# Side-chain substitutions in a minibinder against a Sordariaceae ADF-H domain-containing protein

The target was an ADF-H domain-containing protein from Sordariaceae.

Target sequence: MSLSTPEILTAYDAVRSDKSPINWLLLGNATPTSQQLTLKATGEGGIPELIKHLNPTEVAYAYVRVQYANDAESVRVKFALIIWIGEQTRVMRKARVSIESGEVKKVLAHHSVTVDAGEVRDIDEEEIVKRARKAGGADYNGGRG

Starting binder sequence: SSEEDEEEKRKVKKAMYMVAEEYREVAENGDGEEAEEEKEELKELYAELMRKLREVEARMAAQ

Structure prediction before any mutation:
């Protein structure tokens, strides 16, 4: 079914808004046996809060707002998509992610960084910010020429 | 982007390999109704992955 439900779209808009304190959302399966993705949680505590919701037996998709100093006088906001495949997830569920993530990206479309994670240590805010900075104003081979 | 398409293709192929491996494991070590049901589900998932691979390849060719 469509992932463009009112609940998901409202949460997405909240994470993107400069006026909302919500800075992350998490999509996951409605029940352990359901293939349907639903909004599982949102929060205001960033990546440290978000990672407490990740389960090693499940797949989840997180969309998170991150900030970094562009220079001494300005701050940039970027968005990361975290594709979580817990290491203890069943093989069939893991394999379905390659199809499912495409649909998720269509709904959570505006993001500069995609992180594939199977353990909490794979989700490092400093590394995500570093990648977001490069994506936003990074040098390309020939891209800045 | 071409880089994103290549990564998507790689992930789909990896998933297909995972499914094929699991199918062999179930076929060699599994018995009974549950094993047959799992093998059928794995075949269906493989077919879905093949279709996805074709979609990605078509998108890359149409670039």
């Amino acid at each position: 079914m469509s992932l463009s439900t009112p609940e998901i779209l409202t949460a997405y808009d909240a994470v993107r808004s400069d006026k909302s304190p919500i800075n992350w959302l998490l999509l996951g399966n409605a029940t352990p046996t359901s293939q349907q993705l639903t909004l599982k949680a949102t929060g205001e505590g960033g990546i440290p809060e978000l990672i407490k919701h990740l389960n090693p037996t499940e797949v989840a998709y997180a969309y998170v707002r991150v900030q970094y100093a562009n220079d001494a006088e300005s701050v940039r906001v970027k968005f990361a998509l975290i594709i979580w495949i817990g290491e203890q997830t069943r093989v069939m569920r893991k394999a379905r992610v390659s199809i499912e993530s495409g649909e998720v990206k269509k709904v959570l479309a505006h993001h500069s960084v995609t992180v594939d994670a199977g353990e909490v240590r794979d989700i490092d805010e400093e590394e995500i910010v570093k990648r977001a900075r490069k994506a936003g104003g990074a040098d390309y081979n020939g891209g800045r020429g | 982007s071409s880089e994103e398409d290549e990564e998507e293709k790689r992930k789909v192929k990896k998933a297909m390999y995972m499914v094929a491996e699991e199918y062999r494991e179930v076929a060699e070590n599994g018995d009974g109704e549950e094993a047959e049901e799992e093998k059928e589900e794995l075949k269906e998932l493989y077919a879905e992955l093949m279709r996805k691979l074709r979609e990605v390849e078509a998108r890359m060719a149409a670039q």

All structures and binding effects described here were computed rather than measured, and experiments might show otherwise.

## 1. E7D, L49I and K52H

The first design introduced E7D in binder helix 1, and L49I and K52H in helix 2. Originally, E7 lay near the like-charged target D116, while L49 and K52 rested against target I99.

The modelled interface improved, and this design became the running best, with all three substitutions carried forward. D7 remained near D116 and H52 kept the I99 contact, while I49 reached target A95 as well as I99. Binder K11 also came near the like-charged target K105. Branched isoleucine may have fitted the nonpolar patch better, although its contribution was not isolated.

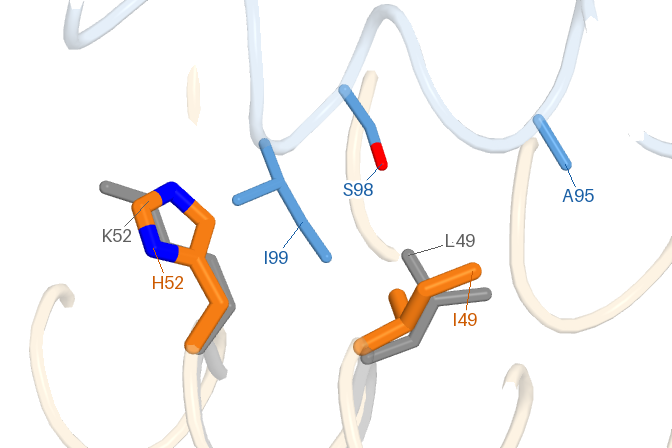
L49I and K52H beside target A95, S98 and I99, with old side chains gray, new ones orange and target residues blue. Only one of the repeated predictions is pictured each time, with dashes for its possible hydrogen bonds; some don't hold up in repeat predictions, and the text doesn't count them.

## 2. K11G, V12S, E41D and H52N

This design combined K11G, V12S, E41D and H52N. In the running best, K11 formed a salt bridge with target D116, V12 grazed target S98, and E41 and H52 lay against target M92 and I99, respectively.

The combination was predicted to be severely damaging, and no reliable binding pose emerged. Glycine cannot form the salt bridge and tends to destabilize helices, while the small polar replacements probably offered less packing surface.

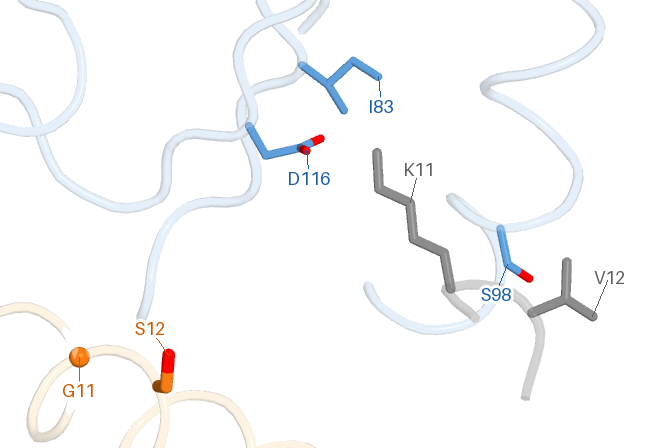
K11G and V12S, superimposed on the earlier design's pose, near target I83, S98 and D116.

## 3. V12L, A15G and M50Q

V12L enlarged a side chain that only brushed target S98, A15G removed a methyl group resting on target A95, and M50Q altered a residue without a persistent target contact.

Together they were predicted to be tolerated, with no clear gain, and were not retained. L12 packed against target S98 and I99, G15 only skimmed target A95 and S98, and binder D7 gained a salt bridge with target K105. Leucine's longer reach may have offset the lost methyl group.

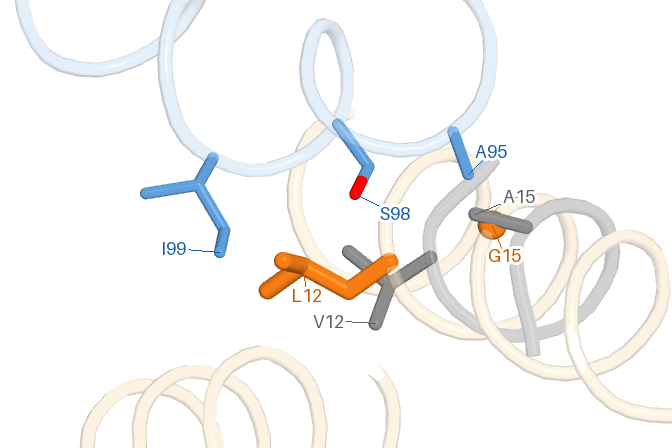
V12L and A15G beside target A95, S98 and I99.

## 4. K11R, E22N, E48L and H52Y

The substitutions here were K11R, E22N, E48L and H52Y. K11 and E48 had formed salt bridges with target D116 and R96, respectively. E22 had contacted target V91, and both E48 and H52 had touched target I99.

The modelled interface deteriorated sharply, leaving the binder's placement uncertain. Leucine cannot pair with the charge of R96, and tyrosine may have crowded I99, but the individual effects could not be separated.

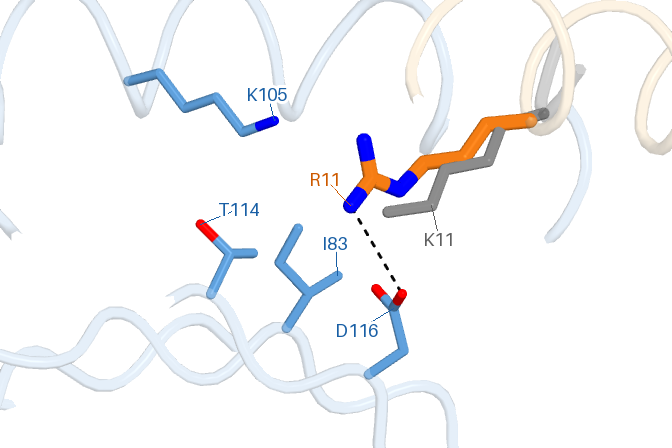
K11R among target I83, K105, T114 and D116.

## 5. K11T, E22F and I49F

K11T replaced the partner of target D116, E22F changed the residue on target V91, and I49F changed the one spanning target A95 and I99.

This set was computed to be highly unfavorable and yielded no dependable pose. Threonine is short and uncharged, so it could not preserve the salt bridge, and a rigid phenyl ring may have been too large for the space that I49 had filled.

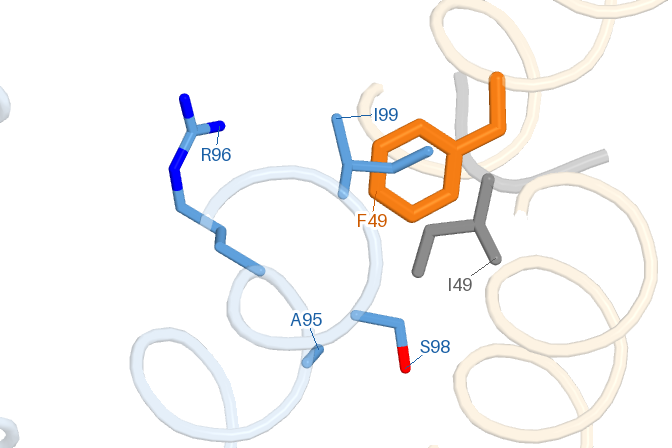
I49F beside target A95, R96, S98 and I99.

## 6. V12I, M18H, E22R and E48I

V12I, M18H, E22R and E48I were introduced together. M18 had stretched across target V91, K94 and A95, with E22 also on V91. V12 had lightly touched target S98, and E48 had paired with target R96.

Severe damage was predicted, and the binder could not be placed with confidence. Plausible causes were the exchange of flexible, nonpolar methionine for a polar ring and the removal of the acid facing R96.

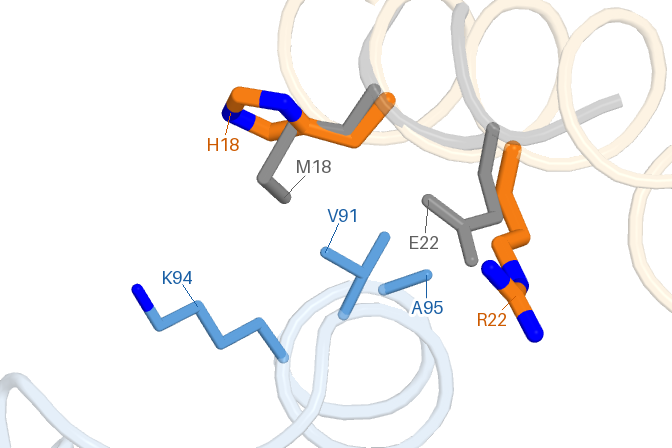
M18H and E22R near target V91, K94 and A95.

## 7. A15L, M18I and L45E

A15L, M18I and L45E all altered nonpolar contacts: A15 with target A95, M18 with target V91, K94 and A95, and L45 with target M92.

The modelled interface deteriorated greatly, and no trustworthy pose remained. Leucine may have overfilled the close approach to A95, while glutamate put a charge where the nonpolar side chain of M92 had been covered.

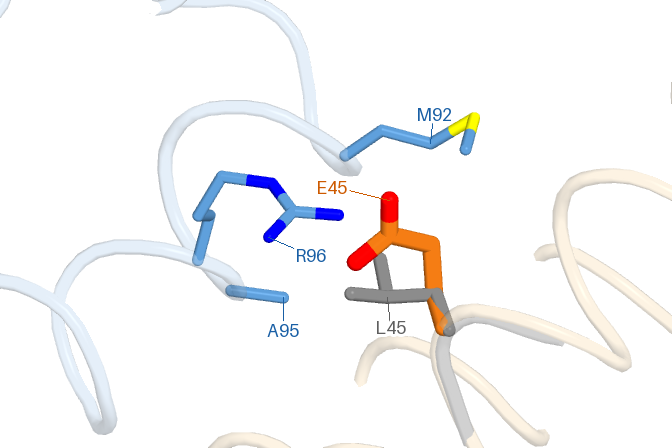
L45E, overlaid on the earlier design's pose, with target M92, A95 and R96.

## 8. E41R, L42V and E48L

This design changed helix 2 through E41R, L42V and E48L. E41 and L42 had both rested on target M92, while E48 had engaged target R96 and I99.

The result was computed to be strongly unfavorable. V42 still met M92, but R41 scarcely reached it, and L48 lost the salt bridge and only grazed I99. Binder E22 shifted from target V91 to M92, and binder L45 gained contact with R96. These rearrangements apparently could not compensate for the missing charge pair and looser packing.

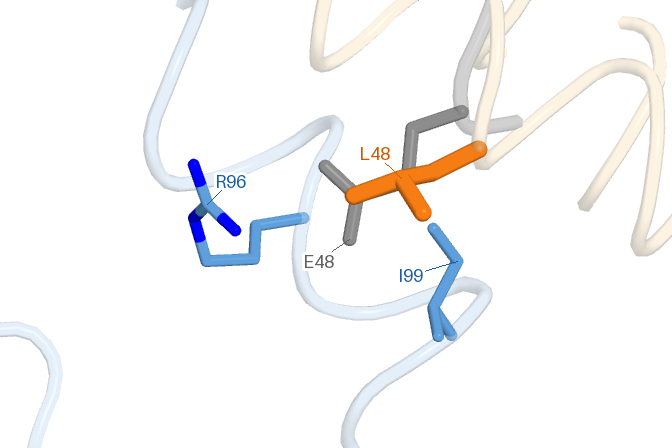
E48L opposite target R96 and I99.

## 9. V12N, E48I and I49Y

V12N was combined with E48I and I49Y. V12 had marginal contact with target S98, E48 had bridged to target R96, and I49 had sat against target A95 and I99.

The substitutions were predicted to be highly damaging, with no well-defined complex. Isoleucine removed the negative charge that had complemented R96, and tyrosine probably brought too much bulk, along with a polar hydroxyl, to a compact nonpolar site.

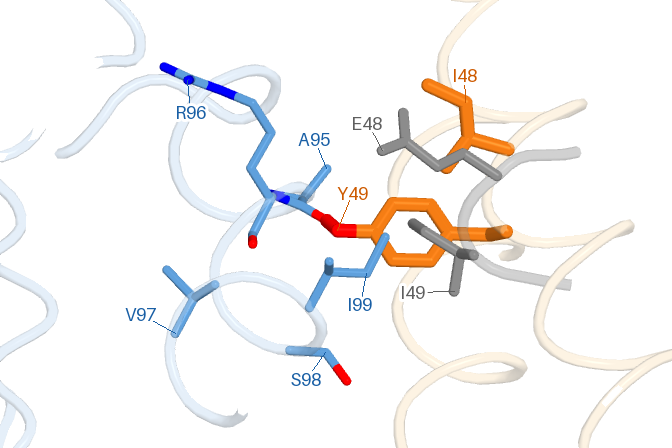
I49Y and E48I alongside target residues A95 to I99.

## 10. E22D, E41A, L45Y and I49K

The next design carried E22D, E41A, L45Y and I49K. Previously E22 had touched target V91, E41 and L45 had flanked target M92, and I49 had covered target A95 and I99.

A large deterioration of the modelled interface followed, and the binding pose was unresolved. Replacing two aliphatic residues with a bulky phenol and a charged amine likely disrupted the hydrophobic face of helix 2.

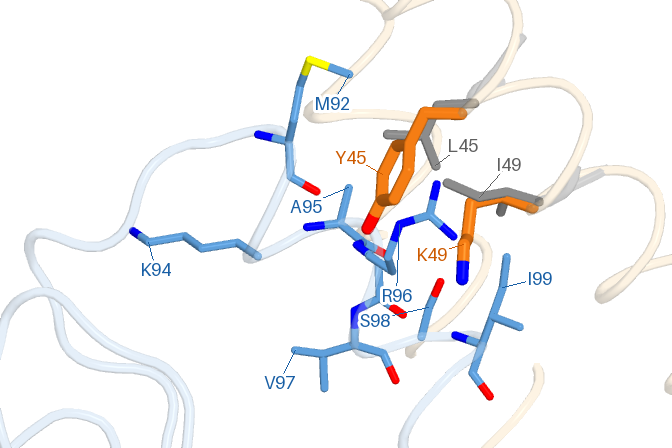
L45Y and I49K, placed on the earlier design's pose, near target M92, A95, R96 and I99.

## 11. M18L, L42M and L45D

M18L changed the residue lying across target V91, K94 and A95, while L42M and L45D replaced the two leucines against target M92.

The design was computed to be very unfavorable and lacked a reliable pose. L45D was the likeliest cause on chemical grounds, since aspartate is costly to bury and the other substitutions stayed nonpolar. Their altered shapes could nevertheless have contributed.

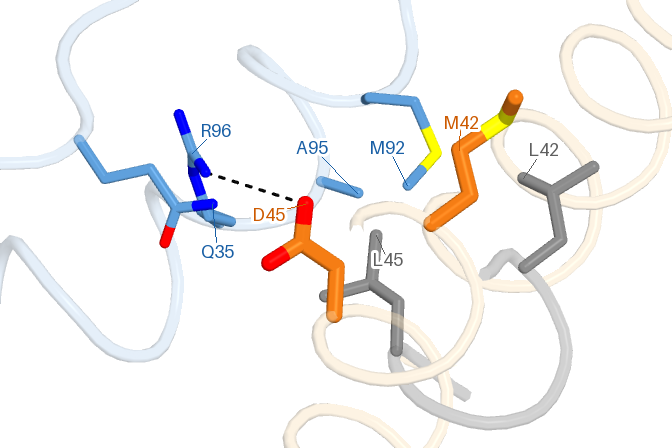
L45D and L42M with target Q35, M92, A95 and R96.

## 12. K11R, V19I, E41S and L42F

K11R, V19I, E41S and L42F spanned both helices. K11 had paired with target D116, V19 had just reached target A95, and E41 and L42 had contacted target M92.

The modelled interface deteriorated markedly. Even so, R11 kept the salt bridge, I19 settled against A95, F42 met M92, and binder D7 no longer lay close to D116. S41 made only slight contact with M92. The contacts did not readily explain so large a loss, although the added bulk at binder positions 19 and 42 may have strained the fit.

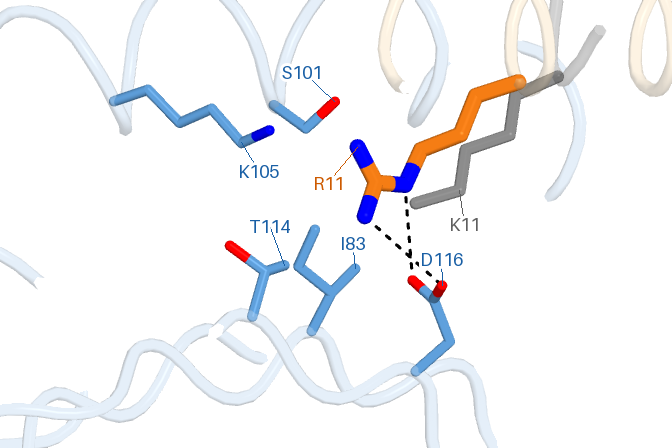
K11R surrounded by target I83, S101, K105, T114 and D116.

## 13. A15G, E22R, E33A and Y46W

This design comprised A15G, E22R, E33A and Y46W. A15 and E22 had rested on target A95 and V91, respectively, whereas E33 and Y46 had no consistent target partner.

The combination was predicted to be strongly damaging. R22 maintained the V91 contact, G15 only brushed target A95 and S98, and neither A33 nor W46 engaged the target steadily. Glycine may have been costlier without the L12 that accompanied it in design 3, or tryptophan may have disturbed the binder's own packing.

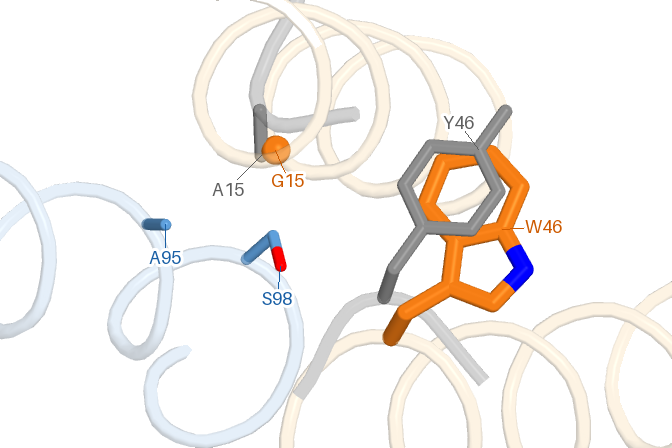
A15G and Y46W with target A95 and S98.

## 14. V12L, E41W, L45W and H52V

V12L was joined by E41W, L45W and H52V. V12 had skimmed target S98, E41 and L45 had bordered target M92, and H52 had leaned on target I99.

The computed outcome was highly unfavorable, with no credible placement of the binder. Two tryptophans a helical turn apart probably crowded M92. V12L was a less likely cause, having been tolerated in design 3.

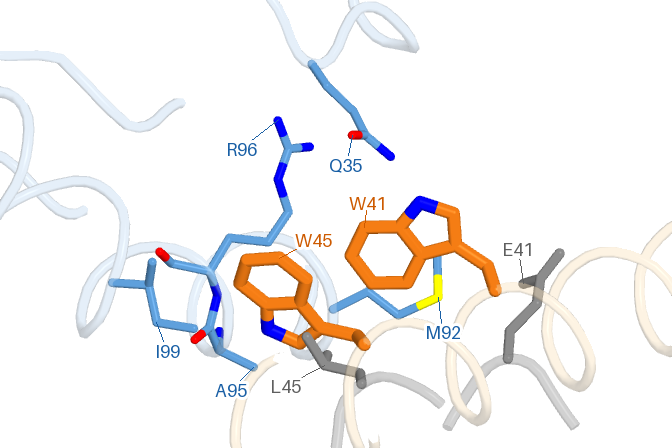
L45W and E41W near target Q35, M92, A95, R96 and I99.

## 15. A15G, V19P, E22R and L45V

The substitutions were A15G, V19P, E22R and L45V. A15 and, more faintly, V19 had touched target A95, while E22 had met target V91 and L45 target M92.

The modelled interface deteriorated severely, and no pose could be assigned with confidence. Proline lacks the backbone amide hydrogen needed within a helix and, with glycine one turn away, may have distorted helix 1. The shorter valine may also have covered M92 less well.

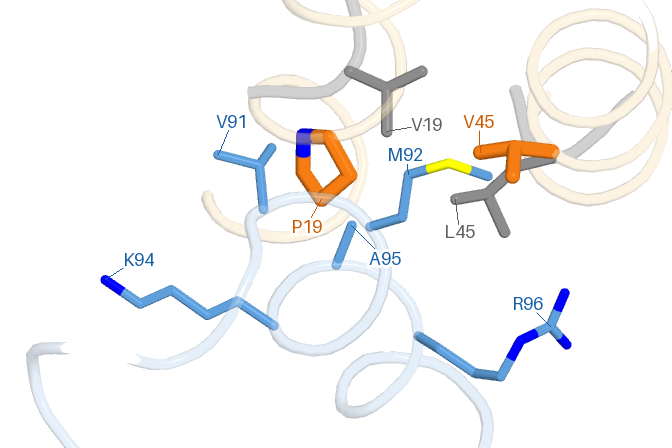
L45V and V19P, mapped onto the earlier design's pose, beside target V91, M92, K94, A95 and R96.

## 16. V12L, E22R and A27S

This design brought together V12L, E22R and A27S. V12 had made glancing contact with target S98, E22 had lain against target V91, and A27 had no lasting target contact.

The modelled interface was rated essentially unchanged, so the running best stood. L12 engaged target S98 and I99, and R22 stayed on V91. Binder D7 again paired with target K105, while binder I49 lost contact with target A95. Gains and losses may have balanced, and V91 seemed able to rest against the aliphatic stem of either glutamate or arginine.

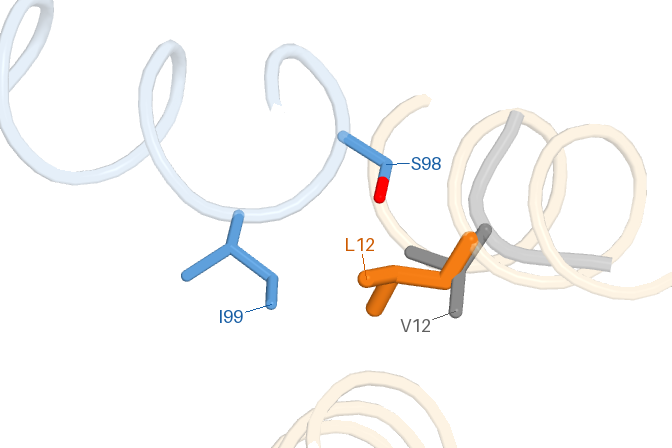
V12L beside target S98 and I99.

## 17. K14H, A15G, E34D and E40R

Of K14H, A15G, E34D and E40R, only A15G altered a persistent contact, that with target A95.

The set was predicted to be very damaging. G15 made only faint contact with target A95 and S98, binder V12 now packed against S98, and the other new residues found no stable target partner. Loss of alanine's packing and helix stabilization was again plausible, although the contacts alone did not account for the size of the effect.

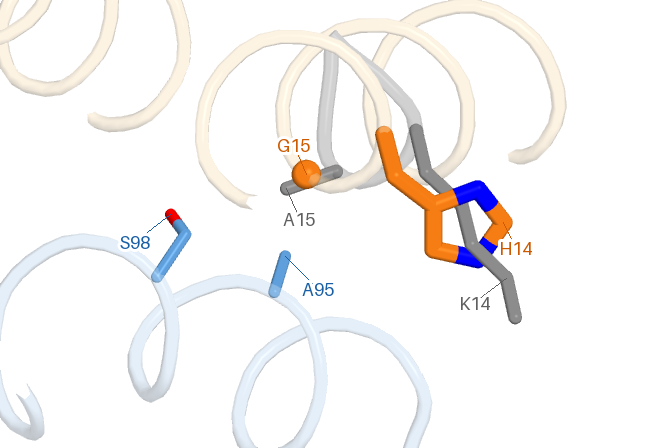
A15G and K14H near target A95 and S98.

## 18. E8Q, K11R, V12L and E41Q

E8Q, K11R, V12L and E41Q were made together. E8 had lacked a regular target contact, K11 had bridged to target D116, V12 had grazed target S98, and E41 had rested on target M92.

The design was predicted to be advantageous and became the running best. Q8 formed a hydrogen bond to the backbone of S98, R11 added packing against S98 while keeping its salt bridge, L12 covered target S98 and I99, and Q41 preserved the M92 contact. Binder D7 exchanged its proximity to D116 for a salt bridge with target K105, while binder I49 lost target A95.

The gain probably arose around S98, where glutamine's amide could donate a hydrogen bond that glutamate could not. No single substitution could be credited, however, and K11R and V12L had each appeared in unfavorable combinations.

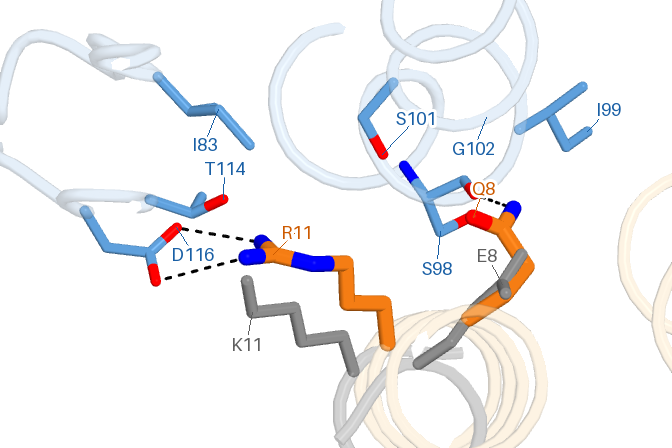
K11R and E8Q with target residues including S98, I99, S101, G102 and D116.

## The resulting binder and the preferences of the target

Design 18 was the best overall. It carried E7D, E8Q, K11R, V12L, E41Q, L49I and K52H, and its confidently modelled interface improved on that of the starting binder.

Final binder sequence: SSEEDEDQKRRLKKAMYMVAEEYREVAENGDGEEAEEEKEQLKELYAEIMRHLREVEARMAAQ

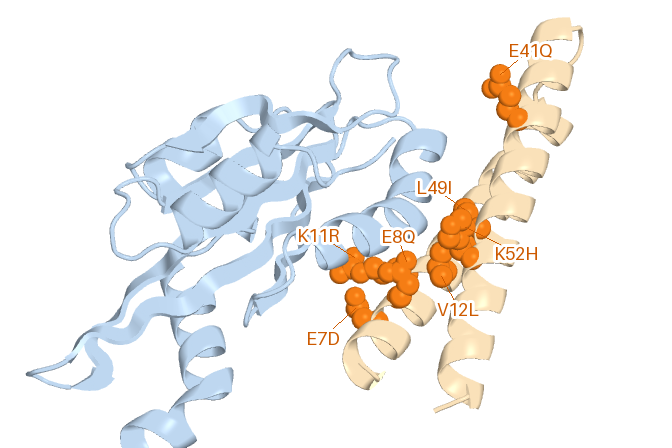
The final complex, with the target pale blue, the binder pale orange and side chains that differ from the start as orange spheres.

Because substitutions always came in groups, preferences at single positions remained inferences. The predictions favored a nonpolar face of moderately sized side chains along the target helix. Binder M18 covered target V91, K94 and A95, the small A15 met A95, L42 and L45 lay against target M92, and L12 and I49 lay against target I99.

Around this face, the predictions favored complementary polar residues on the binder: an acid at position 7 for target K105, an amide at 8 for the backbone of target S98, a base at 11 for target D116, and glutamate at 48 for target R96. Glutamate or glutamine suited position 41, histidine suited 52, and 22 accepted glutamate or, in one setting, arginine.

The computed outcomes argued against removing the charge at binder position 11 or 48, placing charged or aromatic residues at 45 or 49, and introducing proline or glycine into helix 1, where G15 was tolerated only alongside L12. Every design that replaced M18, L42 or L45, even conservatively, was predicted to be strongly damaging.